How can one binder satisfy exposed charges and cover an oily surface right beside them? This site on Bacillus subtilis frataxin, an intracellular iron chaperone, combines a lysine-bearing loop, strands with both aromatic and polar side chains, and scattered acidic groups. Burying nonpolar surface is generally favorable, but polar groups stripped of water need new partners.

Target sequence: MDVFSEYLAGIADPFHRERTEEVLTWIKNKYPNLHTEIKWNQPMFTDHGTFIIGFSVSKKHLAVAPEKVTIAHVEDDIVKAGYDYTEQLIRIPWNGPVDYTLLEKMIEFNILDKADCSTFWRK

Starting antibody Fv: VH: QVQLVQSGAEVKKPGSSVKVSCKASGYTFKNSYIEWVRQAPGQGLEWMGIINNKYGNADYNQRFKGRVTITADESTSTAYMELSSLRSEDTAVYYCARTDAFGYFVMDLWGQGTLVTVSS VL: DIVMTQTPLSLSVTPGQPASISCRSSQSVDHIFGDISLHWYLQKPGQSPQLLIYEISNRASGVPDRFSGSGSGTDFTLKISRVEAEDVGVYYCMQDDPDTSTFGQGTKLEIK

A model of the two together, with the target as the first chain:
Amino acid sequence: MDVFSEYLAGIADPFHRERTEEVLTWIKNKYPNLHTEIKWNQPMFTDHGTFIIGFSVSKKHLAVAPEKVTIAHVEDDIVKAGYDYTEQLIRIPWNGPVDYTLLEKMIEFNILDKADCSTFWRK
Amino acid sequence: QVQLVQSGAEVKKPGSSVKVSCKASGYTFKNSYIEWVRQAPGQGLEWMGIINNKYGNADYNQRFKGRVTITADESTSTAYMELSSLRSEDTAVYYCARTDAFGYFVMDLWGQGTLVTVSS
Amino acid sequence: DIVMTQTPLSLSVTPGQPASISCRSSQSVDHIFGDISLHWYLQKPGQSPQLLIYEISNRASGVPDRFSGSGSGTDFTLKISRVEAEDVGVYYCMQDDPDTSTFGQGTKLEIK
């Protein structure tokens, strides 16, 4: 079965669950070669054993973790989307739209930039 | 003028319920959350829960789960907090606060507070 | 439960002198992605709380630049470079976690 099914069922708020499922399913469909995993109780996508992108659910937002290097790379796109962010994550408001172009940029940058990465995290 | 105005003070008996209202004005209510925080006499602040004013979904501090219900009415720009099975230790000032649903997600506007006294 | 510990719980300061308030989380919330925020609130006597500092170090609108916030991990600090009479009140840190929000006990600031 889908590795995310149990994680999604554990999201008590139906709106947060539906939005999160929508995003995770979109990534699975668009990037079918990425491996789907639950690690540290959070859903994530990996490629040849290296981390590509991960998610967590908060009461106020969907958090997106693409690694620090990638946030720096797409910082202008994050600002243009109007999202709050830290050095390590981006906060997508539940009340606003998901910027799928931004997600594409981050995922594709990581796939390419980490093609020779042999560790789970960037060094 | 952007403000949150809460309902007036209440005196309640143990075992009863209280419902405090929080009316927003001067901004778009559905673009925000309302969070509820209480303060017992001489004590610090305690977070109770949050509601998304657009979708009506709420999350609660586990300490209160089962006794607190938070709702919102977009048509009147009003949030409500209901606390049931009241005890004397529920005597407190209850605050509502706005959190912007975009931007920084912080309680940047507070109501005046509602004193709820529970006495036997 | 997460406990936010503030020190000191009470602070008496001569006007014009600096003040420093510490806030520490009882456990590092091991959120793998670090989705945790830290804010500071001030409650002046007889008033509702008001936002002072958000996301560790950003001053809220109208907050004088004598207030600053810093910290990382589980340890955070609020500093007032020169205390004024209008700064009296109770200062609270608050950690905003994915599932809950937790206030510190408060630090009462008084003028000597």

Every structure and binding effect described here is computed, not measured. Binder residues are marked HC (heavy chain) or LC (light chain), and unmarked residues belong to the target. Numbering runs sequentially along each chain and follows no antibody scheme. Each trial modifies the incumbent, the best design so far, which is initially the starting Fv.

Trial 1. What does LC F33V/S37W do, shrinking one CDR-L1 side chain and enlarging another?

Result: Predicted binding is weaker, and the incumbent stays. LC Phe33 lies against Gln42, Phe51, Gly54, Phe55 and Ala65 on the target's strands. Valine keeps most of this patch, adding Ser56 and a backbone hydrogen bond to Gln42, but misses Phe51. LC Trp37 packs against His61 and Arg91 at the expense of serine's hydrogen bond to Arg91. Either substitution could be responsible.

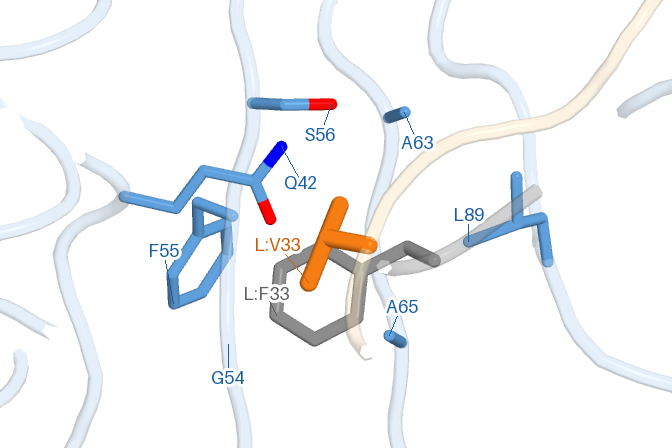
LC F33V is shown with the old side chain gray, the new one orange, and target residues including Gln42, Phe55 and Ala65 blue. Dashes in these pictures mark polar contacts in a single prediction; a bond that most other predictions lack is treated as absent in the text.

Trial 2. How does HC K30R/F105Y, a conservative pair in CDR-H1 and CDR-H3, fare?

Result: It underperforms in silico and is dropped. HC Arg30 preserves the backbone hydrogen bond to Asn95. HC Tyr105 holds Lys60 and Arg91 but loses phenylalanine's packing against His61 and Pro93, while HC Phe102 slips off Pro93 and Gly96. The added hydroxyl may shift CDR-H3, though its effect is not isolated.

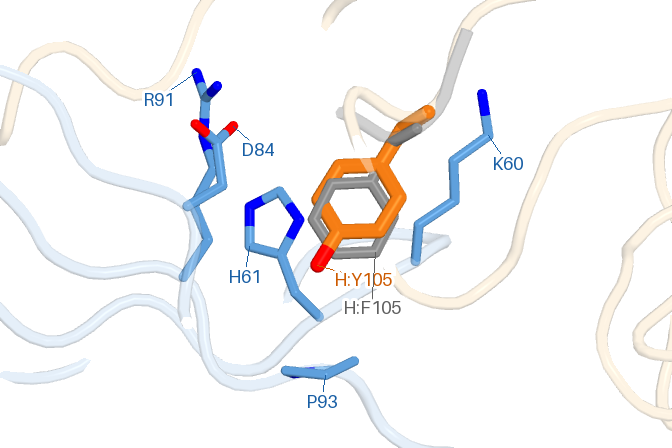
HC F105Y is shown with target Lys60, His61, Arg91 and Pro93.

Trial 3. What happens when HC T99Q and LC D96Q put glutamine into CDR-H3 and CDR-L3?

Result: The variant is a far poorer predicted binder and is discarded. In the incumbent, HC Thr99 rests against Lys60, and LC Asp96 forms salt bridges with Lys59 and Lys60. The variant cannot be placed reliably, so its contacts are unknown. Removing a countercharge while crowding Lys60 with a longer side chain is a plausible cause.

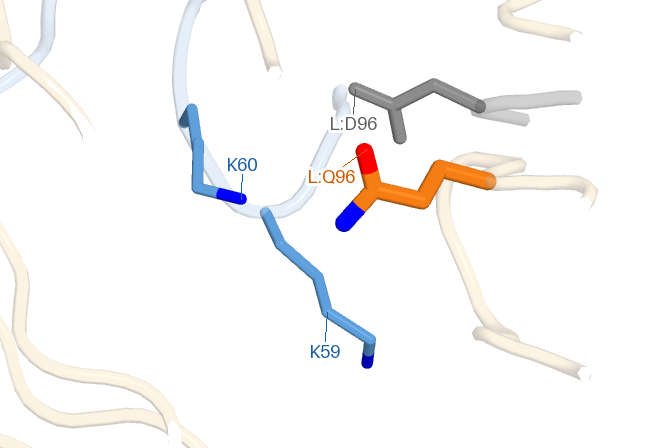
LC D96Q is shown with target Lys59 and Lys60.

Trial 4. What follows from changing adjacent CDR-H3 rings with HC Y104N/F105Y?

Result: Predicted binding is probably weaker, so the incumbent stands. HC position 104 only grazes Asp84 with either side chain. HC Tyr105 retains His61 this time but again loses Pro93, and LC Ser37 loses its hydrogen bond to Arg91. New hydrogen bonds elsewhere, to Asn95 and Gln42, appear not to compensate.

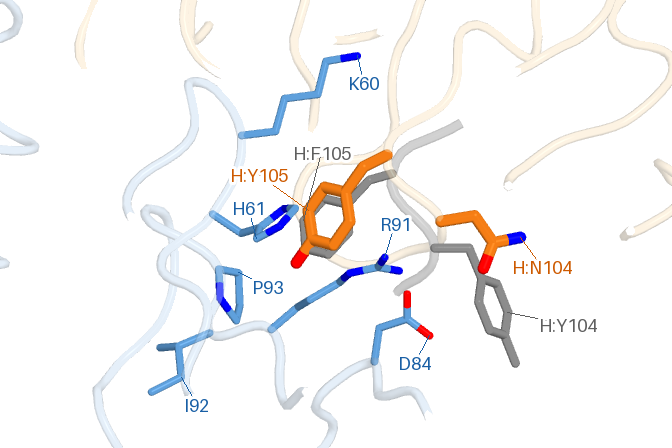
HC Y104N/F105Y is shown with target His61, Asp84, Arg91 and Pro93.

Trial 5. HC Y33Q/F105T exchanges rings in CDR-H1 and CDR-H3 for smaller polar groups. What is the effect?

Result: The pair is predicted to weaken binding greatly and is rejected. HC Tyr33 and HC Phe105 both pack against and hydrogen-bond to Lys60, and the latter also covers His61, Arg91 and Pro93. No dependable model of the new complex emerges. The rings presumably wall in the lysine's hydrocarbon stem, which smaller groups would do less well.

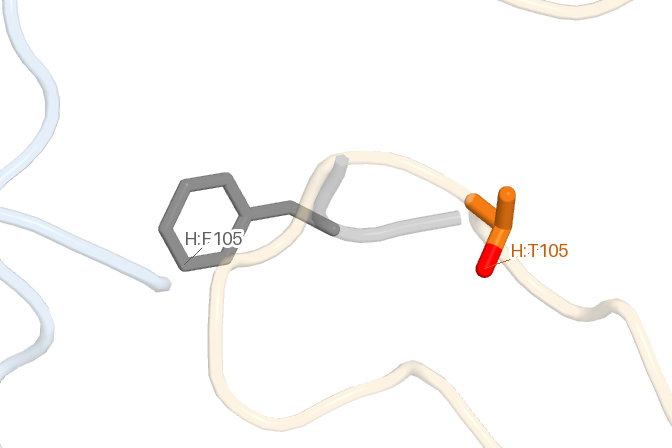
HC F105T is shown with the old binder laid onto the new pose and no target residue near enough to draw.

Trial 6. How does replacing tyrosines in CDR-H2 and CDR-H3 with HC Y55L/Y104Q compare?

Result: Predicted binding is about the same, and the incumbent remains. HC Leu55 keeps tyrosine's contact with Phe15, in a target helix, but gives up Asn95. HC Gln104 is as marginal to Asp84 as its predecessor. Neither ring seems essential.

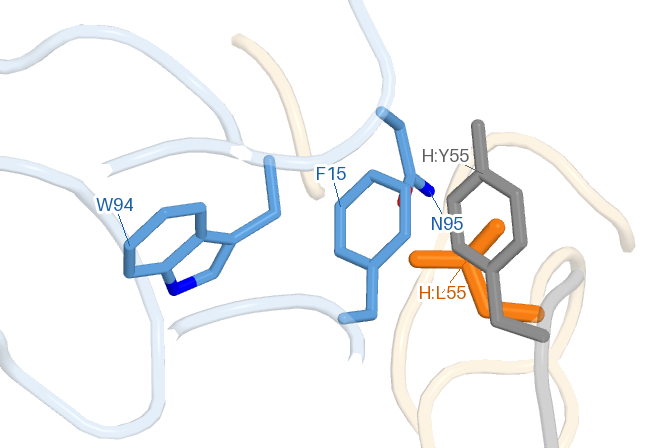
HC Y55L is shown with target Phe15, Trp94 and Asn95.

Trial 7. What comes of HC F102Y in CDR-H3 together with LC H31N in CDR-L1?

Result: The variant roughly ties in silico and is not kept. HC Tyr102 stays on Pro93 but leaves Asn95 and Gly96. LC Asn31 hydrogen-bonds to Ser56, which histidine only brushes, and HC Ser32 and HC Tyr33 gain hydrogen bonds to Asn95. The polar gains may offset the lost packing.

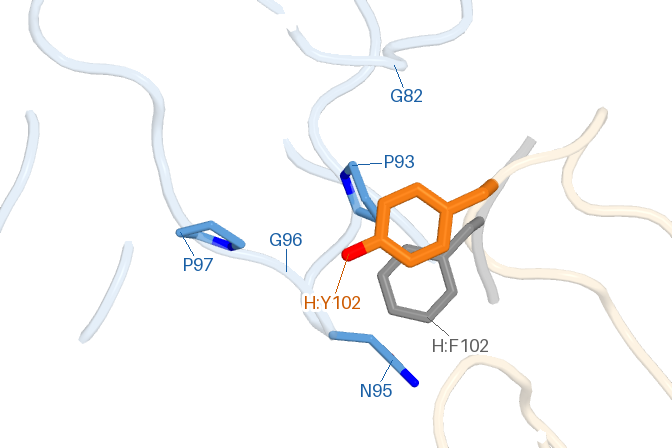
HC F102Y is shown with target Pro93, Asn95 and Gly96.

Trial 8. Where does HC K30R in CDR-H1, paired with LC S37T in CDR-L1, leave the design?

Result: There is little change in predicted binding, and none in the incumbent. The hydrogen bonds from HC position 30 to Asn95 and LC position 37 to Arg91 fade to glancing contacts, while HC Lys54 gains one to the Asn95 backbone. The lost bonds seem either minor or replaceable.

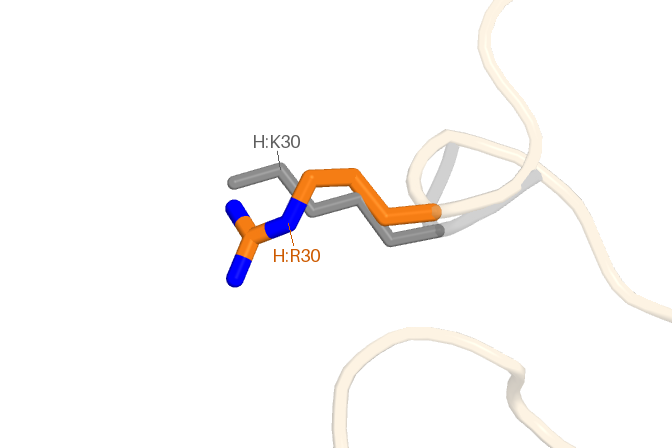
HC K30R is shown with no target residue close enough to draw.

Trial 9. What is the effect of HC A101N in CDR-H3 with LC F33I in CDR-L1?

Result: This variant underperforms by a wide margin in silico and is set aside. In the incumbent, HC Ala101 sits against Asn95 and LC Phe33 covers the strand patch around Phe55. The new arrangement is too uncertain to read. Asparagine might crowd a spot suited to a methyl group, but this trial cannot separate that from the loss of the ring.

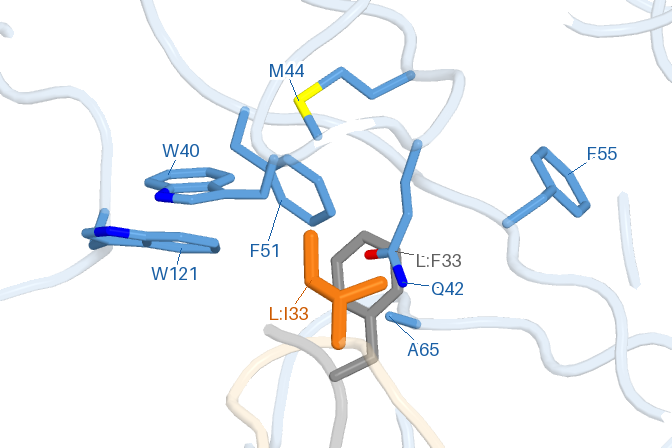
LC F33I is shown with target Gln42, Met44, Phe51 and Phe55.

Trial 10. How does the design respond to HC N57T/Y104P, in CDR-H2 and CDR-H3?

Result: It is a better predicted binder and becomes the incumbent. HC Thr57 keeps asparagine's hydrogen bond and packing with Asp13 and also reaches Phe15, as suits a side chain bearing both hydroxyl and methyl groups. HC Pro104 makes no lasting target contact but may stiffen its loop, and the backbone hydrogen bond from HC Phe105 to Lys60 disappears. The gain cannot be assigned to either substitution alone.

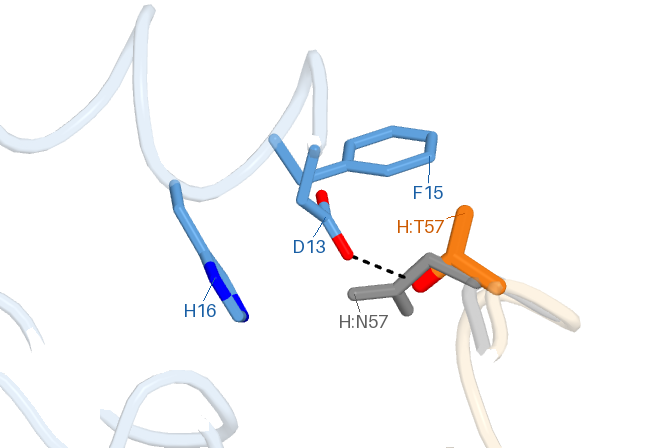
HC N57T is shown with target Asp13, Phe15 and His16.

Trial 11. What does added bulk from HC F105W in CDR-H3 and LC G34Y in CDR-L1 do?

Result: Predicted binding hardly moves, so neither is carried forward. HC Trp105 retains the packing against Lys60, His61, Arg91 and Pro93 and extends to Asp84. LC Tyr34, like the glycine it replaces, only skims the target. Elsewhere, HC Thr57 loses Phe15. There appears to be room for larger rings but little reward.

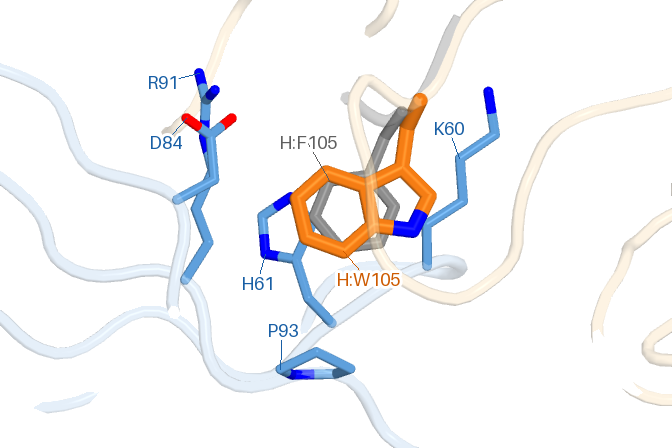
HC F105W is shown with target Lys60, His61, Asp84, Arg91 and Pro93.

Trial 12. HC T57K/A101N puts a charge in CDR-H2 and an amide in CDR-H3. How does it fare?

Result: These substitutions are predicted to weaken binding, and the incumbent holds. HC Lys57 trades threonine's hydrogen bond to Asp13 for a salt bridge. HC Asn101 hydrogen-bonds to Asn95 and touches Pro93, but HC Asn52 and HC Lys54 lose their bonds to Asn95, and HC Phe102 leaves Pro93. Taken with trial 9, this suggests that asparagine disturbs the fit around that target loop, although it is never tested alone.

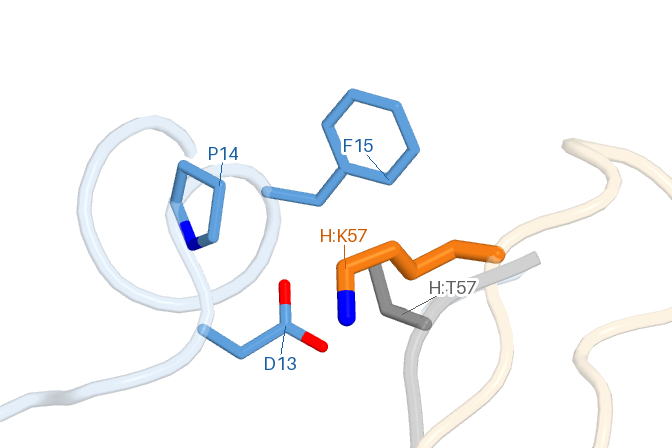
HC T57K is shown with target Asp13, Pro14 and Phe15.

Trial 13. What happens when LC F33I/G34I places neighboring isoleucines in CDR-L1?

Result: The variant outperforms the incumbent in silico and replaces it. LC Ile33 keeps Gln42, Phe55 and Ala65, gives up Met44, Phe51 and Gly54, and gains a backbone hydrogen bond to Ser56. LC Ile34 packs against Gln42, whereas glycine scarcely meets the target. The branched pair may seat the loop better on the strands. LC F33I is evidently acceptable here, which casts further suspicion on HC A101N in trial 9.

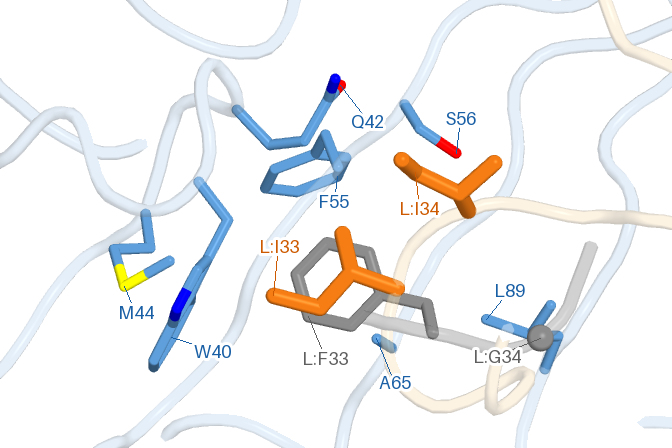
LC F33I/G34I is shown with target Gln42, Phe55, Ser56 and Ala65.

Trial 14. How does HC K30R in CDR-H1 behave alongside LC D97A, which removes a CDR-L3 charge?

Result: It is a comparable predicted binder and is not adopted. Both positions keep their hydrogen bonds, HC Arg30 to Asn95 and LC Ala97 to Lys59. These run through the binder's backbone, which probably explains the indifference to side chains.

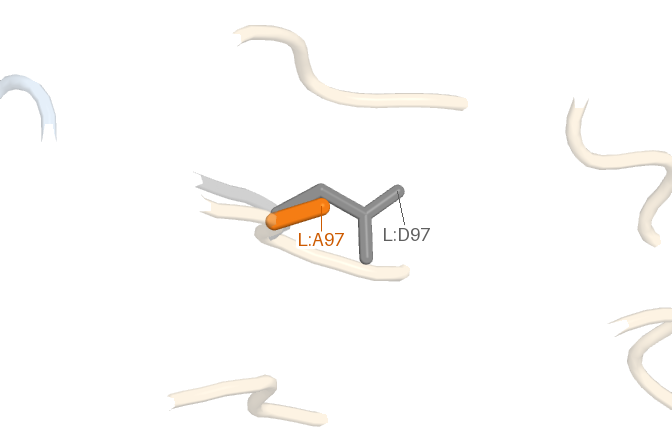
LC D97A is shown with no target residue within drawing range.

Trial 15. What does HC T99S/F105Y do, removing a methyl and adding a hydroxyl in CDR-H3?

Result: Predicted binding is essentially level, leaving the incumbent in place. HC Ser99 has less contact with Lys60 than threonine does. HC Tyr105 loses Pro93 but gains Asp84 and a backbone hydrogen bond to Lys60. Tyrosine's showing in trials 2 and 4 may therefore depend on context, and losing Pro93 cannot alone explain it.

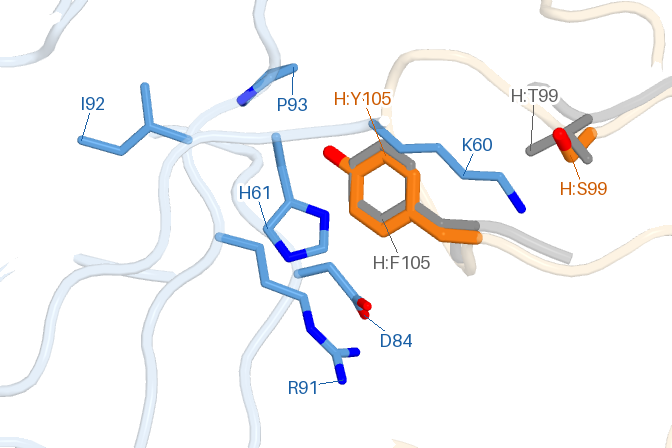
HC T99S/F105Y is shown with target Lys60, His61, Asp84 and Arg91.

Trial 16. What follows from HC Y55S in CDR-H2 with LC P98L in CDR-L3?

Result: The two designs perform alike in silico, and the incumbent is retained. HC Ser55 still meets Phe15 but no longer Asn95. LC Leu98 reproduces proline's packing against Ser58 and its main-chain hydrogen bond with the Lys59 backbone. Both positions seem permissive.

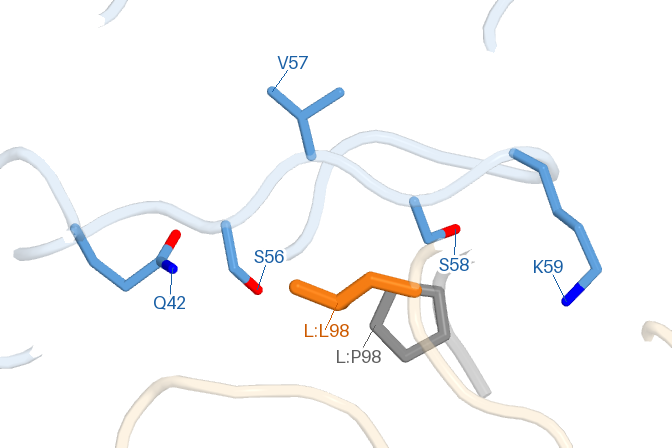
LC P98L is shown with target Val57, Ser58 and Lys59.

Trial 17. How does LC I32P/D97A, spanning CDR-L1 and CDR-L3, compare?

Result: Predicted binding is slightly stronger, and both substitutions enter the incumbent. LC Pro32 rests on Trp121 as isoleucine does, and LC Ala97 keeps the backbone bond to Lys59, so their own contacts do not explain the gain. Nearby, LC His31 gains Trp40 and LC Ile33 exchanges Ala65 for Phe51. Since LC D97A is part of a tie in trial 14, loop shaping by proline is a reasonable but unproven explanation.

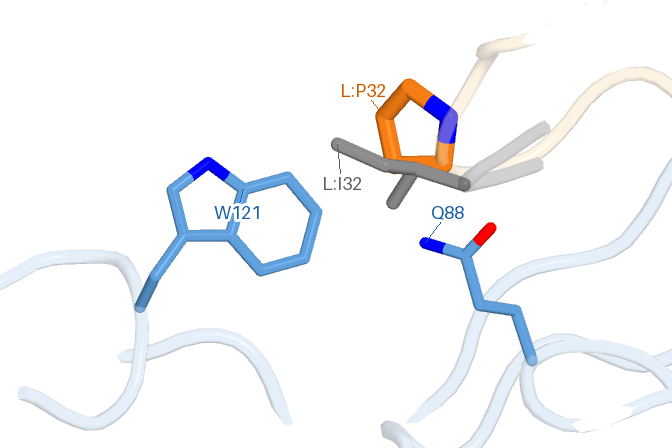
LC I32P is shown with target Gln88 and Trp121.

The best design overall carries HC N57T/Y104P and LC I32P/F33I/G34I/D97A. It is a far better predicted binder than the start, with a confidently modelled interface.

Final sequence: VH: QVQLVQSGAEVKKPGSSVKVSCKASGYTFKNSYIEWVRQAPGQGLEWMGIINNKYGTADYNQRFKGRVTITADESTSTAYMELSSLRSEDTAVYYCARTDAFGPFVMDLWGQGTLVTVSS VL: DIVMTQTPLSLSVTPGQPASISCRSSQSVDHPIIDISLHWYLQKPGQSPQLLIYEISNRASGVPDRFSGSGSGTDFTLKISRVEAEDVGVYYCMQDAPDTSTFGQGTKLEIK

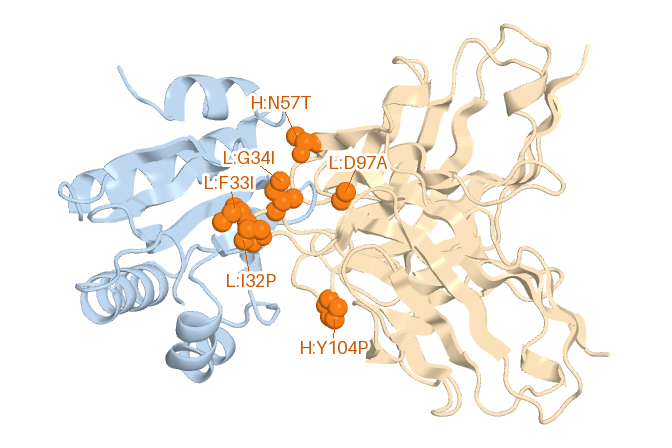
The final complex is shown with the target pale blue, the binder pale orange, and side chains that differ from the start as orange spheres.

The predictions favor a binder that surrounds Lys59 and Lys60 with acids and rings. HC Glu35 and LC Asp96 supply countercharges, while HC Tyr33, HC Trp47 and HC Phe105 supply packing. Tryptophan also appears acceptable at HC position 105, and tyrosine less dependably so. LC Asp35 and LC Glu55 pair with Arg91, although no trial tests them.

On the strands around Gln42 and Phe55, the models prefer isoleucines together at LC positions 33 and 34, preceded by proline. Beside Asp13 and Phe15 they favor the small, partly polar HC Thr57, tested jointly with HC Pro104 in CDR-H3. Against Asn95, HC position 101 seems best kept small. HC positions 30 and 55 and LC positions 97 and 98 appear to allow variety.

The predictions argue against neutralizing LC Asp96 while enlarging HC Thr99, stripping both rings from HC positions 33 and 105, combining LC Val33 with LC Trp37, and probably placing asparagine at HC position 101.